Engineer: The target is Stage V sporulation protein G from Methanobrevibacter sp., possibly just one domain of it: MKKPEKKTESVVKSIEVTRAKQFDNGGVVFDVVINDVTIYGCRVIEYKGGDFVSFPSRKGSDDKYYNHVYVKLTDEDSKEIISQVEKKLEE

The starting nanobody, numbered sequentially along its chain, is: QVKLEESGGGLVQAGGSLRLSCAASERSSSILVMAWFRQAPGAEREFVAVIRLRGGKTYYADSVKGRFTISRDNAKVTVYLQMNNLKREDTAVYFCAVALRGLRIRSPERYDYWGQGTQVTVSS

Analyst: Every structure and every change in binding here is a prediction, not a measurement.

Engineer: The first trial replaces L with R at position 103 and R with T at position 110, both in CDR3. What is the impact on binding strength?

Analyst: Predicted binding decreases, so the starting design remains the running best. There, the binder's L103 rests against target D51 and E86, and its R110 forms a salt bridge with D51. The variant has no reliable placement on the target, and either replacement could be responsible.

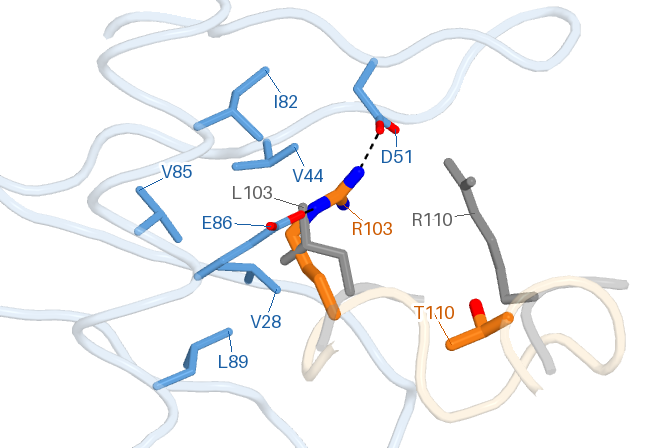
L to R at position 103 and R to T at position 110 near target D51 and E86, with old side chains gray, new ones orange and target residues blue. In every panel, a dashed line is a polar contact in that particular model; the text goes by what most predictions agree on, which may be fewer bonds.

Engineer: Would I to Q at position 105 leave binding unaffected?

Analyst: No, it is predicted to drop. The binder's I105, in CDR3, lies against target Q22, and with glutamine the pose becomes uncertain. A branched, nonpolar side chain probably covers that spot better than a flexible amide.

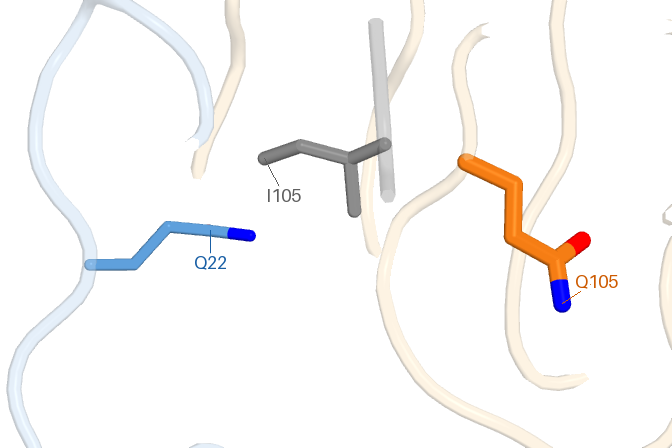
I to Q at position 105, with target Q22.

Engineer: Which way does binding move with G to E at position 102 and R to A at position 104?

Analyst: Downward, in the prediction. The binder's G102 only grazes target Q22, E86 and L89, but its R104 lies along E46, hydrogen bonds to the G49 backbone and pairs with D51. No dependable pose emerges. Adding an acid and removing a base could both hurt beside this acidic surface.

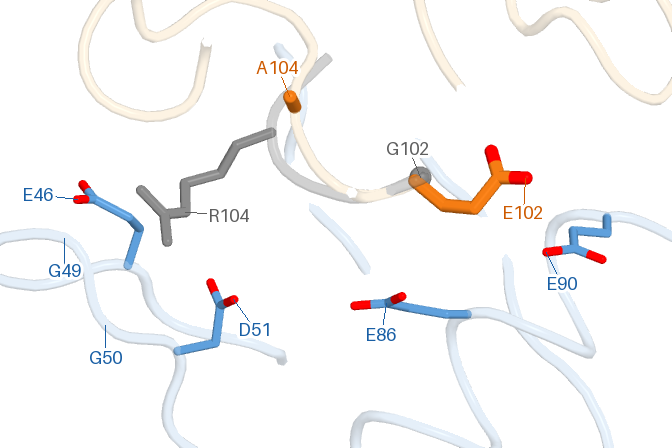
G to E at position 102 and R to A at position 104, with target E46, G49, D51 and E86.

Engineer: What does K to H at position 57, in CDR2, do to binding?

Analyst: Predicted strength increases greatly, making this the running best. The binder's K57 only brushes target E91, whereas histidine hydrogen bonds to its backbone. The binder's G55 also gains a backbone hydrogen bond to target E90. Its L103 gains one to Q22 and meets V44 instead of D51, while R110 loses its bridge to D51. The benefit may come from this wider resettling as much as from the histidine's own bond.

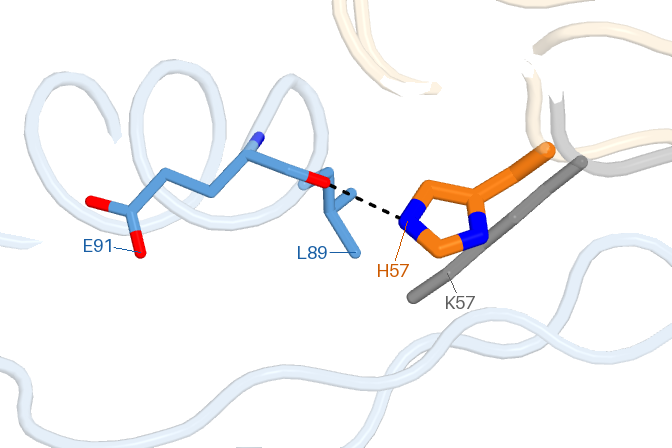
K to H at position 57, with target L89 and E91.

Engineer: Is binding indifferent to L to K at position 103?

Analyst: No, it is expected to fall sharply. In the running best, L103 nestles against target V44, V85 and E86, with its backbone bonded to Q22. Lysine leaves the complex without a trustworthy pose. Despite the acids nearby, this partly nonpolar spot seems to favor leucine over a charge.

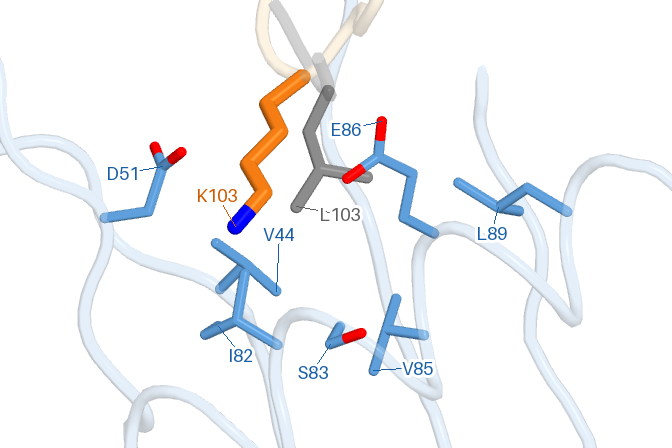
L to K at position 103, laid onto the earlier design's pose, with target V44, V85 and E86.

Engineer: In which direction do Y to S at position 59 and G to R at position 102 take binding?

Analyst: Steeply downward, as modelled. The binder's Y59, in CDR2, covers target Q22, F23 and D24, and the backbone of its G102 hydrogen bonds to E86. The variant's placement is unresolved. Serine gives up a broad ring and arginine may crowd the loop, but their effects cannot be separated.

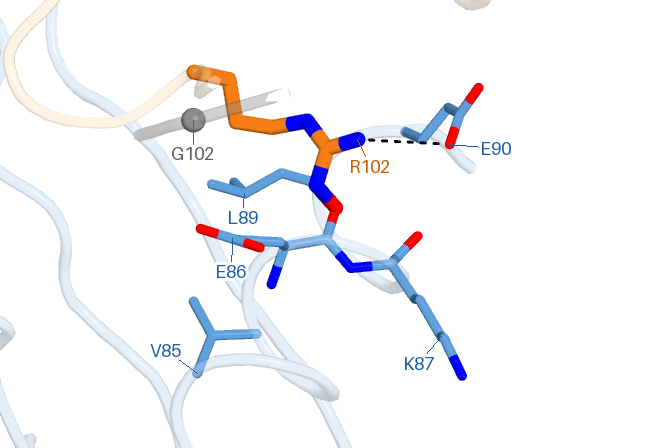
G to R at position 102, with target E86, L89 and E90.

Engineer: How does R to N at position 52 affect binding strength?

Analyst: Computed strength decreases greatly. From CDR2, R52 hydrogen bonds to target Q22, leans on L89 and forms a salt bridge with E90. With asparagine, no convincing pose remains. It is short and neutral, so it probably cannot link those residues.

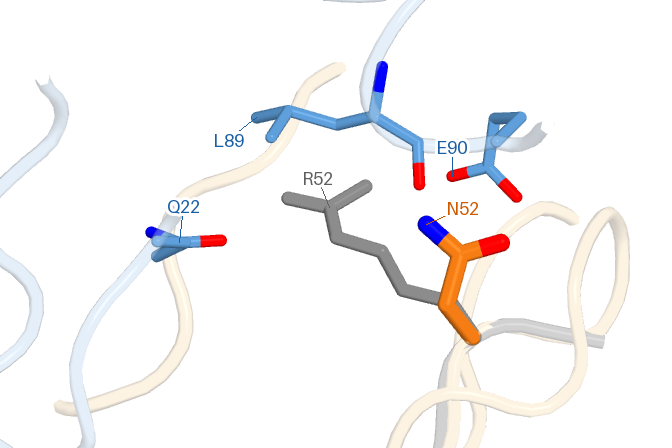
R to N at position 52, laid onto the earlier design's pose, with target Q22, L89 and E90.

Engineer: Would binding stay the same with L to A at position 103?

Analyst: No, a large drop is predicted, and the pose is uncertain. Alanine is nonpolar but probably too small to reach target V44, V85 and E86 as leucine does. Together with the lysine result, that suggests both size and nonpolar character matter.

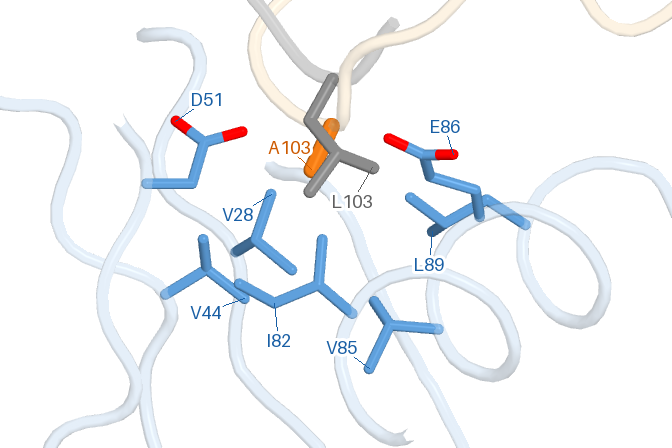
L to A at position 103, with target V44, V85 and E86.

Engineer: Where does binding go with R to K at position 104 and R to L at position 106?

Analyst: Far downward, in the prediction. The binder's R104 bridges to target E46 and D51 and bonds to the G49 backbone, while lysine only skims V44, E46 and D51. At 106, also in CDR3, leucine keeps contact with target N25 and G26 but loses the hydrogen bond to the D24 backbone.

Elsewhere, the binder's R54 leaves target E90, its Y59 leaves F23 and D24, and its E109 approaches the like-charged E46. R110 regains its bridge to D51, evidently without compensating. Neither replacement can be blamed alone.

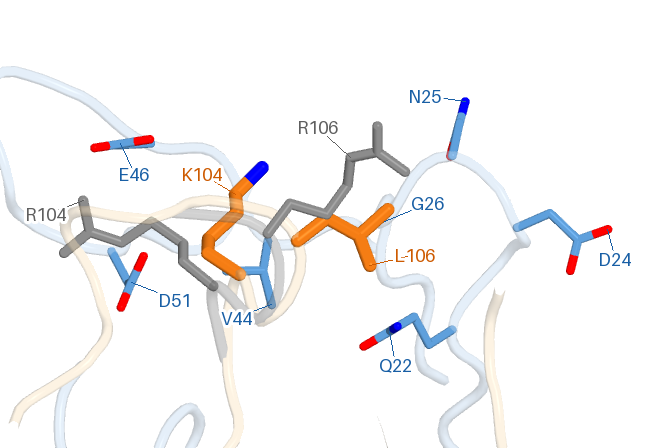
R to K at position 104 and R to L at position 106, with target D24, N25, G26, E46 and D51.

Engineer: What is the effect of R to I at position 104 by itself?

Analyst: Predicted binding weakens greatly, with no settled pose. Isoleucine can neither pair with target E46 and D51 nor donate a side-chain hydrogen bond to G49. Arginine's long reach and broad charged tip seem important, which also fits the variants containing alanine and lysine.

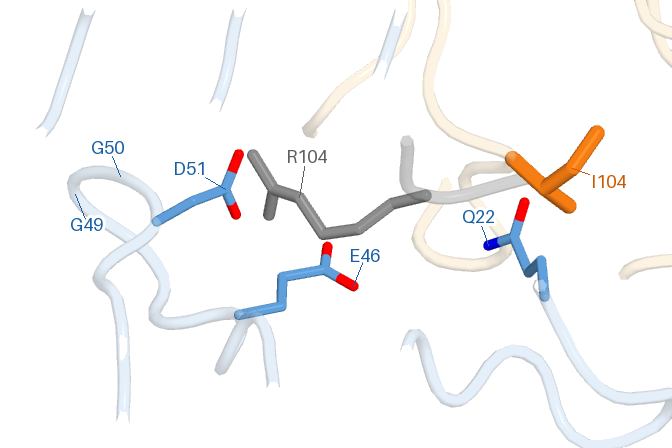
R to I at position 104, with target E46, G49 and D51.

Engineer: Does Y to R at position 59 leave binding unchanged?

Analyst: No, it is expected to drop a long way. Arginine might in principle pair with target D24, but the variant cannot be placed reliably. Tyrosine's flat ring probably suits the stretch from Q22 to D24 better, consistent with the earlier serine variant.

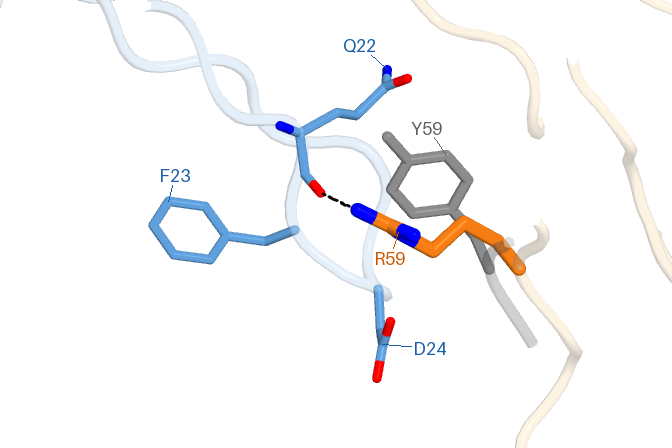
Y to R at position 59, with target Q22, F23 and D24.

Engineer: Which way does binding shift with G to N at position 55 and R to N at position 106?

Analyst: Upward: predicted binding improves, and both carry into the running best. In CDR2, G55 offers a backbone bond to target E90, whereas N55 hydrogen bonds to the backbones of L89, E90 and E91 and rests against E91. The binder's N106 keeps the bond to the target's D24 backbone and adds one to N25, giving up arginine's packing against N25 and G26.

The binder's R110 recovers its bridge to target D51, while H57 loses its bond to E91, Y59 its contact with F23, and G102 its bond to E86. Small amides plausibly suit exposed backbone, though neither replacement earns the credit alone.

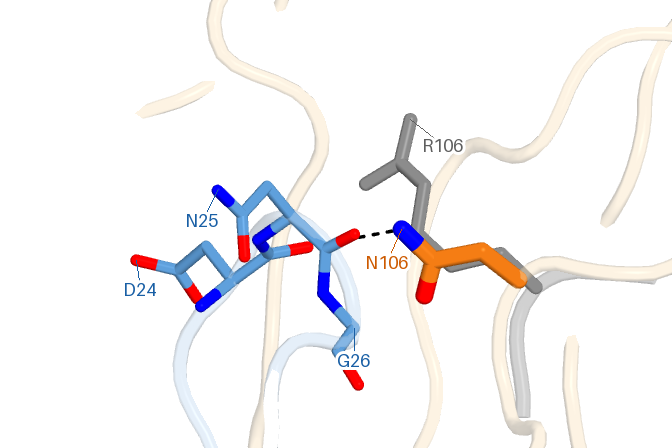
R to N at position 106, with target D24, N25 and G26.

Engineer: What impact do N to D at position 55 and L to V at position 103 have?

Analyst: Modelled binding decreases greatly, and the pose becomes doubtful. Aspartate lacks the donor group that asparagine can offer the target's backbone, and brings negative charge toward E90 and E91. Valine is shorter than leucine, which now touches target V28, D51 and E86. Either could explain the loss.

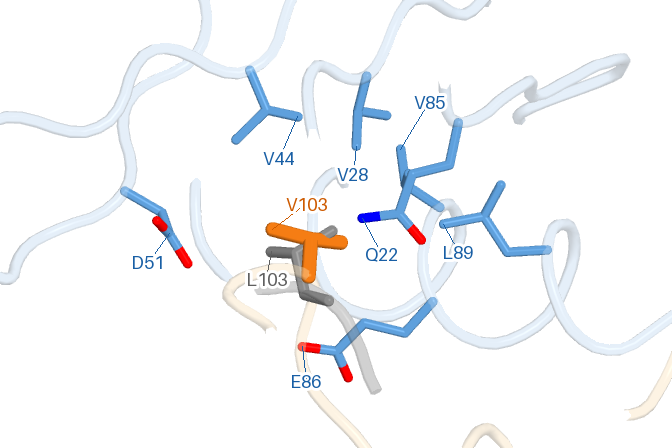
L to V at position 103, with target V28, D51 and E86.

Engineer: Would L to K at position 32 and H to K at position 57 leave binding as it is?

Analyst: No, it is predicted to rise, so this becomes the running best. In CDR1, L32 sits against target E90, which lysine only grazes. H57 by now just brushes target E91, and the restored lysine makes no steady contact. The contacts do not explain the gain, though extra positive charge near an acidic surface may help.

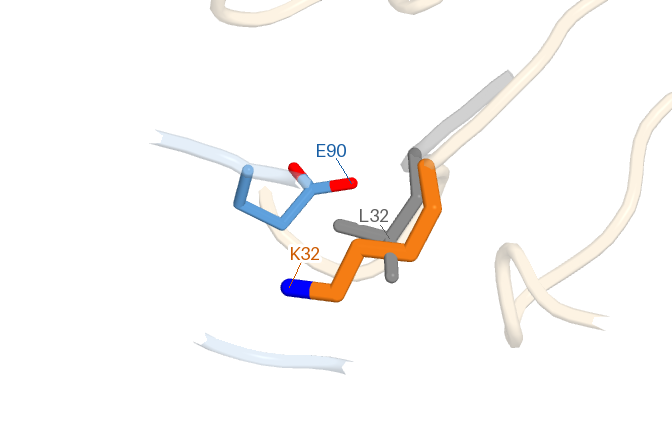
L to K at position 32, with target E90.

Engineer: In which direction does R to Y at position 101 move binding?

Analyst: Neither: predicted binding is about the same, and the running best keeps arginine. In CDR3, R101 forms a salt bridge with target E86, while tyrosine lies against E86 and hydrogen bonds to D51. The binder's G102 regains its backbone bond to E86, but its E109 nears the like-charged E46. These changes appear to balance.

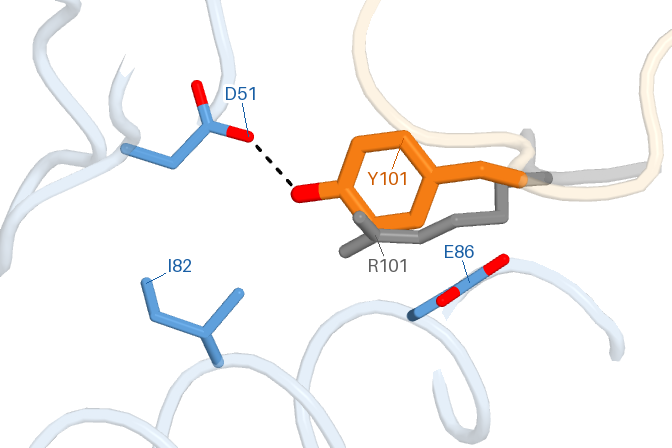
R to Y at position 101, with target D51, I82 and E86.

Engineer: How do L to Q at position 103 and I to Y at position 105 affect binding?

Analyst: Expected strength decreases greatly. The binder's L103 contacts target D51 and E86, and its I105 contacts Q22, but the variant has no dependable pose. Glutamine adds polarity and tyrosine adds bulk where aliphatic side chains seem preferred, although their shares are unknown.

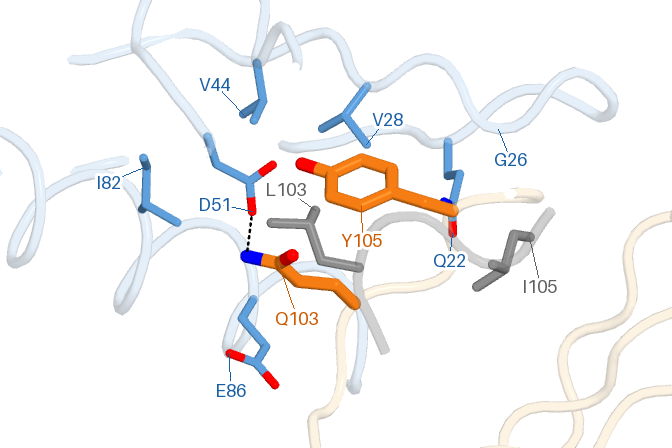
L to Q at position 103 and I to Y at position 105, with target Q22, D51 and E86.

Engineer: Is binding unaffected by V to I at position 33?

Analyst: No, it is predicted to rise, and the running best takes the isoleucine. Neither side chain at this CDR1 position touches the target steadily. However, the binder's L103 gains contact with target V44, and its I105 with G26. The slightly larger residue may help position CDR3 from within the nanobody.

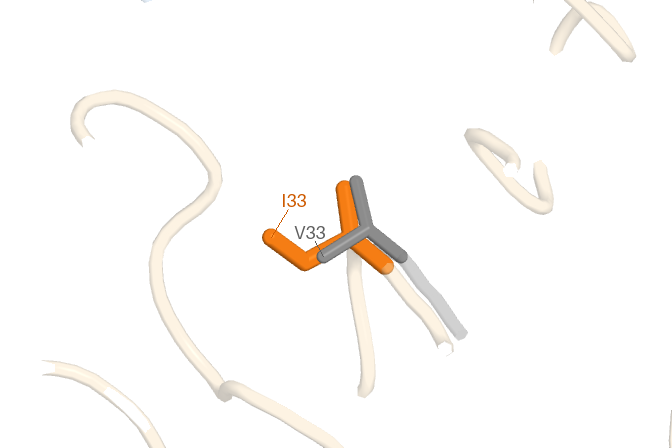
V to I at position 33, with no target residue close enough to be drawn.

Engineer: Which way does binding go with R to N at position 52 and N to L at position 106?

Analyst: Strongly downward in the prediction, with an unresolved pose. The replacements remove the arginine that links target Q22, L89 and E90, and the amide at a position bonded to the target's N25 backbone. The replacement at 52 is damaging alone in an earlier trial, so leucine's contribution is unclear.

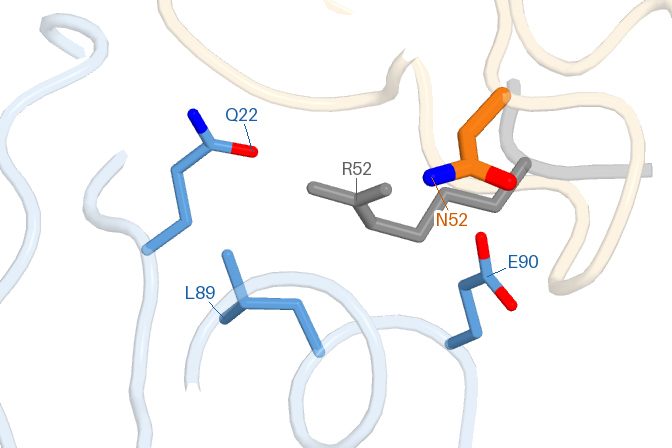
R to N at position 52, with target Q22, L89 and E90.

Engineer: Which design is best overall?

Analyst: It carries L to K at position 32, V to I at position 33, G to N at position 55 and R to N at position 106, with position 57 back to lysine. Its interface is modelled with confidence, and it is predicted to bind far better than the start: QVKLEESGGGLVQAGGSLRLSCAASERSSSIKIMAWFRQAPGAEREFVAVIRLRNGKTYYADSVKGRFTISRDNAKVTVYLQMNNLKREDTAVYFCAVALRGLRINSPERYDYWGQGTQVTVSS

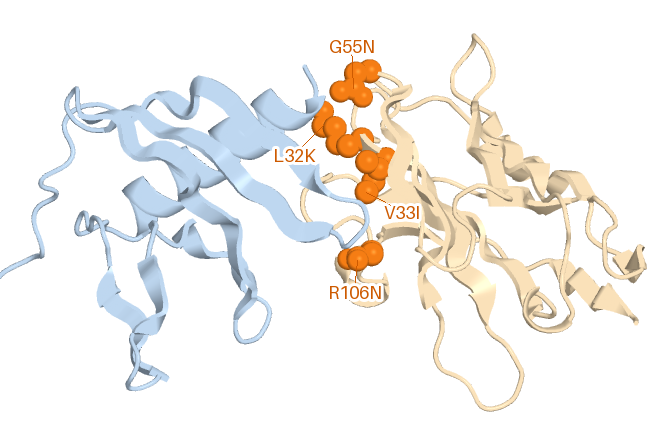
The whole final complex, with the target pale blue, the binder pale orange and side chains that differ from the start as orange spheres.

Engineer: What does this target want from a binder?

Analyst: The predictions favor arginines reaching its acids: binder R52 to target E90 and Q22, and binder R104 to the patch around E46 and D51, supported by R110. They favor leucine at binder position 103 against target V44, D51 and E86, isoleucine at 105 against Q22 and G26, and tyrosine at 59 across Q22 and D24, beside a salt bridge from framework K65 to D24.

At the edges, asparagines at binder positions 55 and 106 are favored as a pair, bonding to the target's backbone at L89 to E91 and at N25. Isoleucine at 33 seems to help indirectly, and 101 accepts arginine or tyrosine.

The predictions argue against shortening or neutralizing R52 and R104, shrinking L103, making 103 or 105 polar, or removing the ring at 59. Variants replacing G102 or adding an acid at 55 also fare poorly, though always with other changes. Acidic as this surface is, positive charge is not favored in place of L103 or Y59.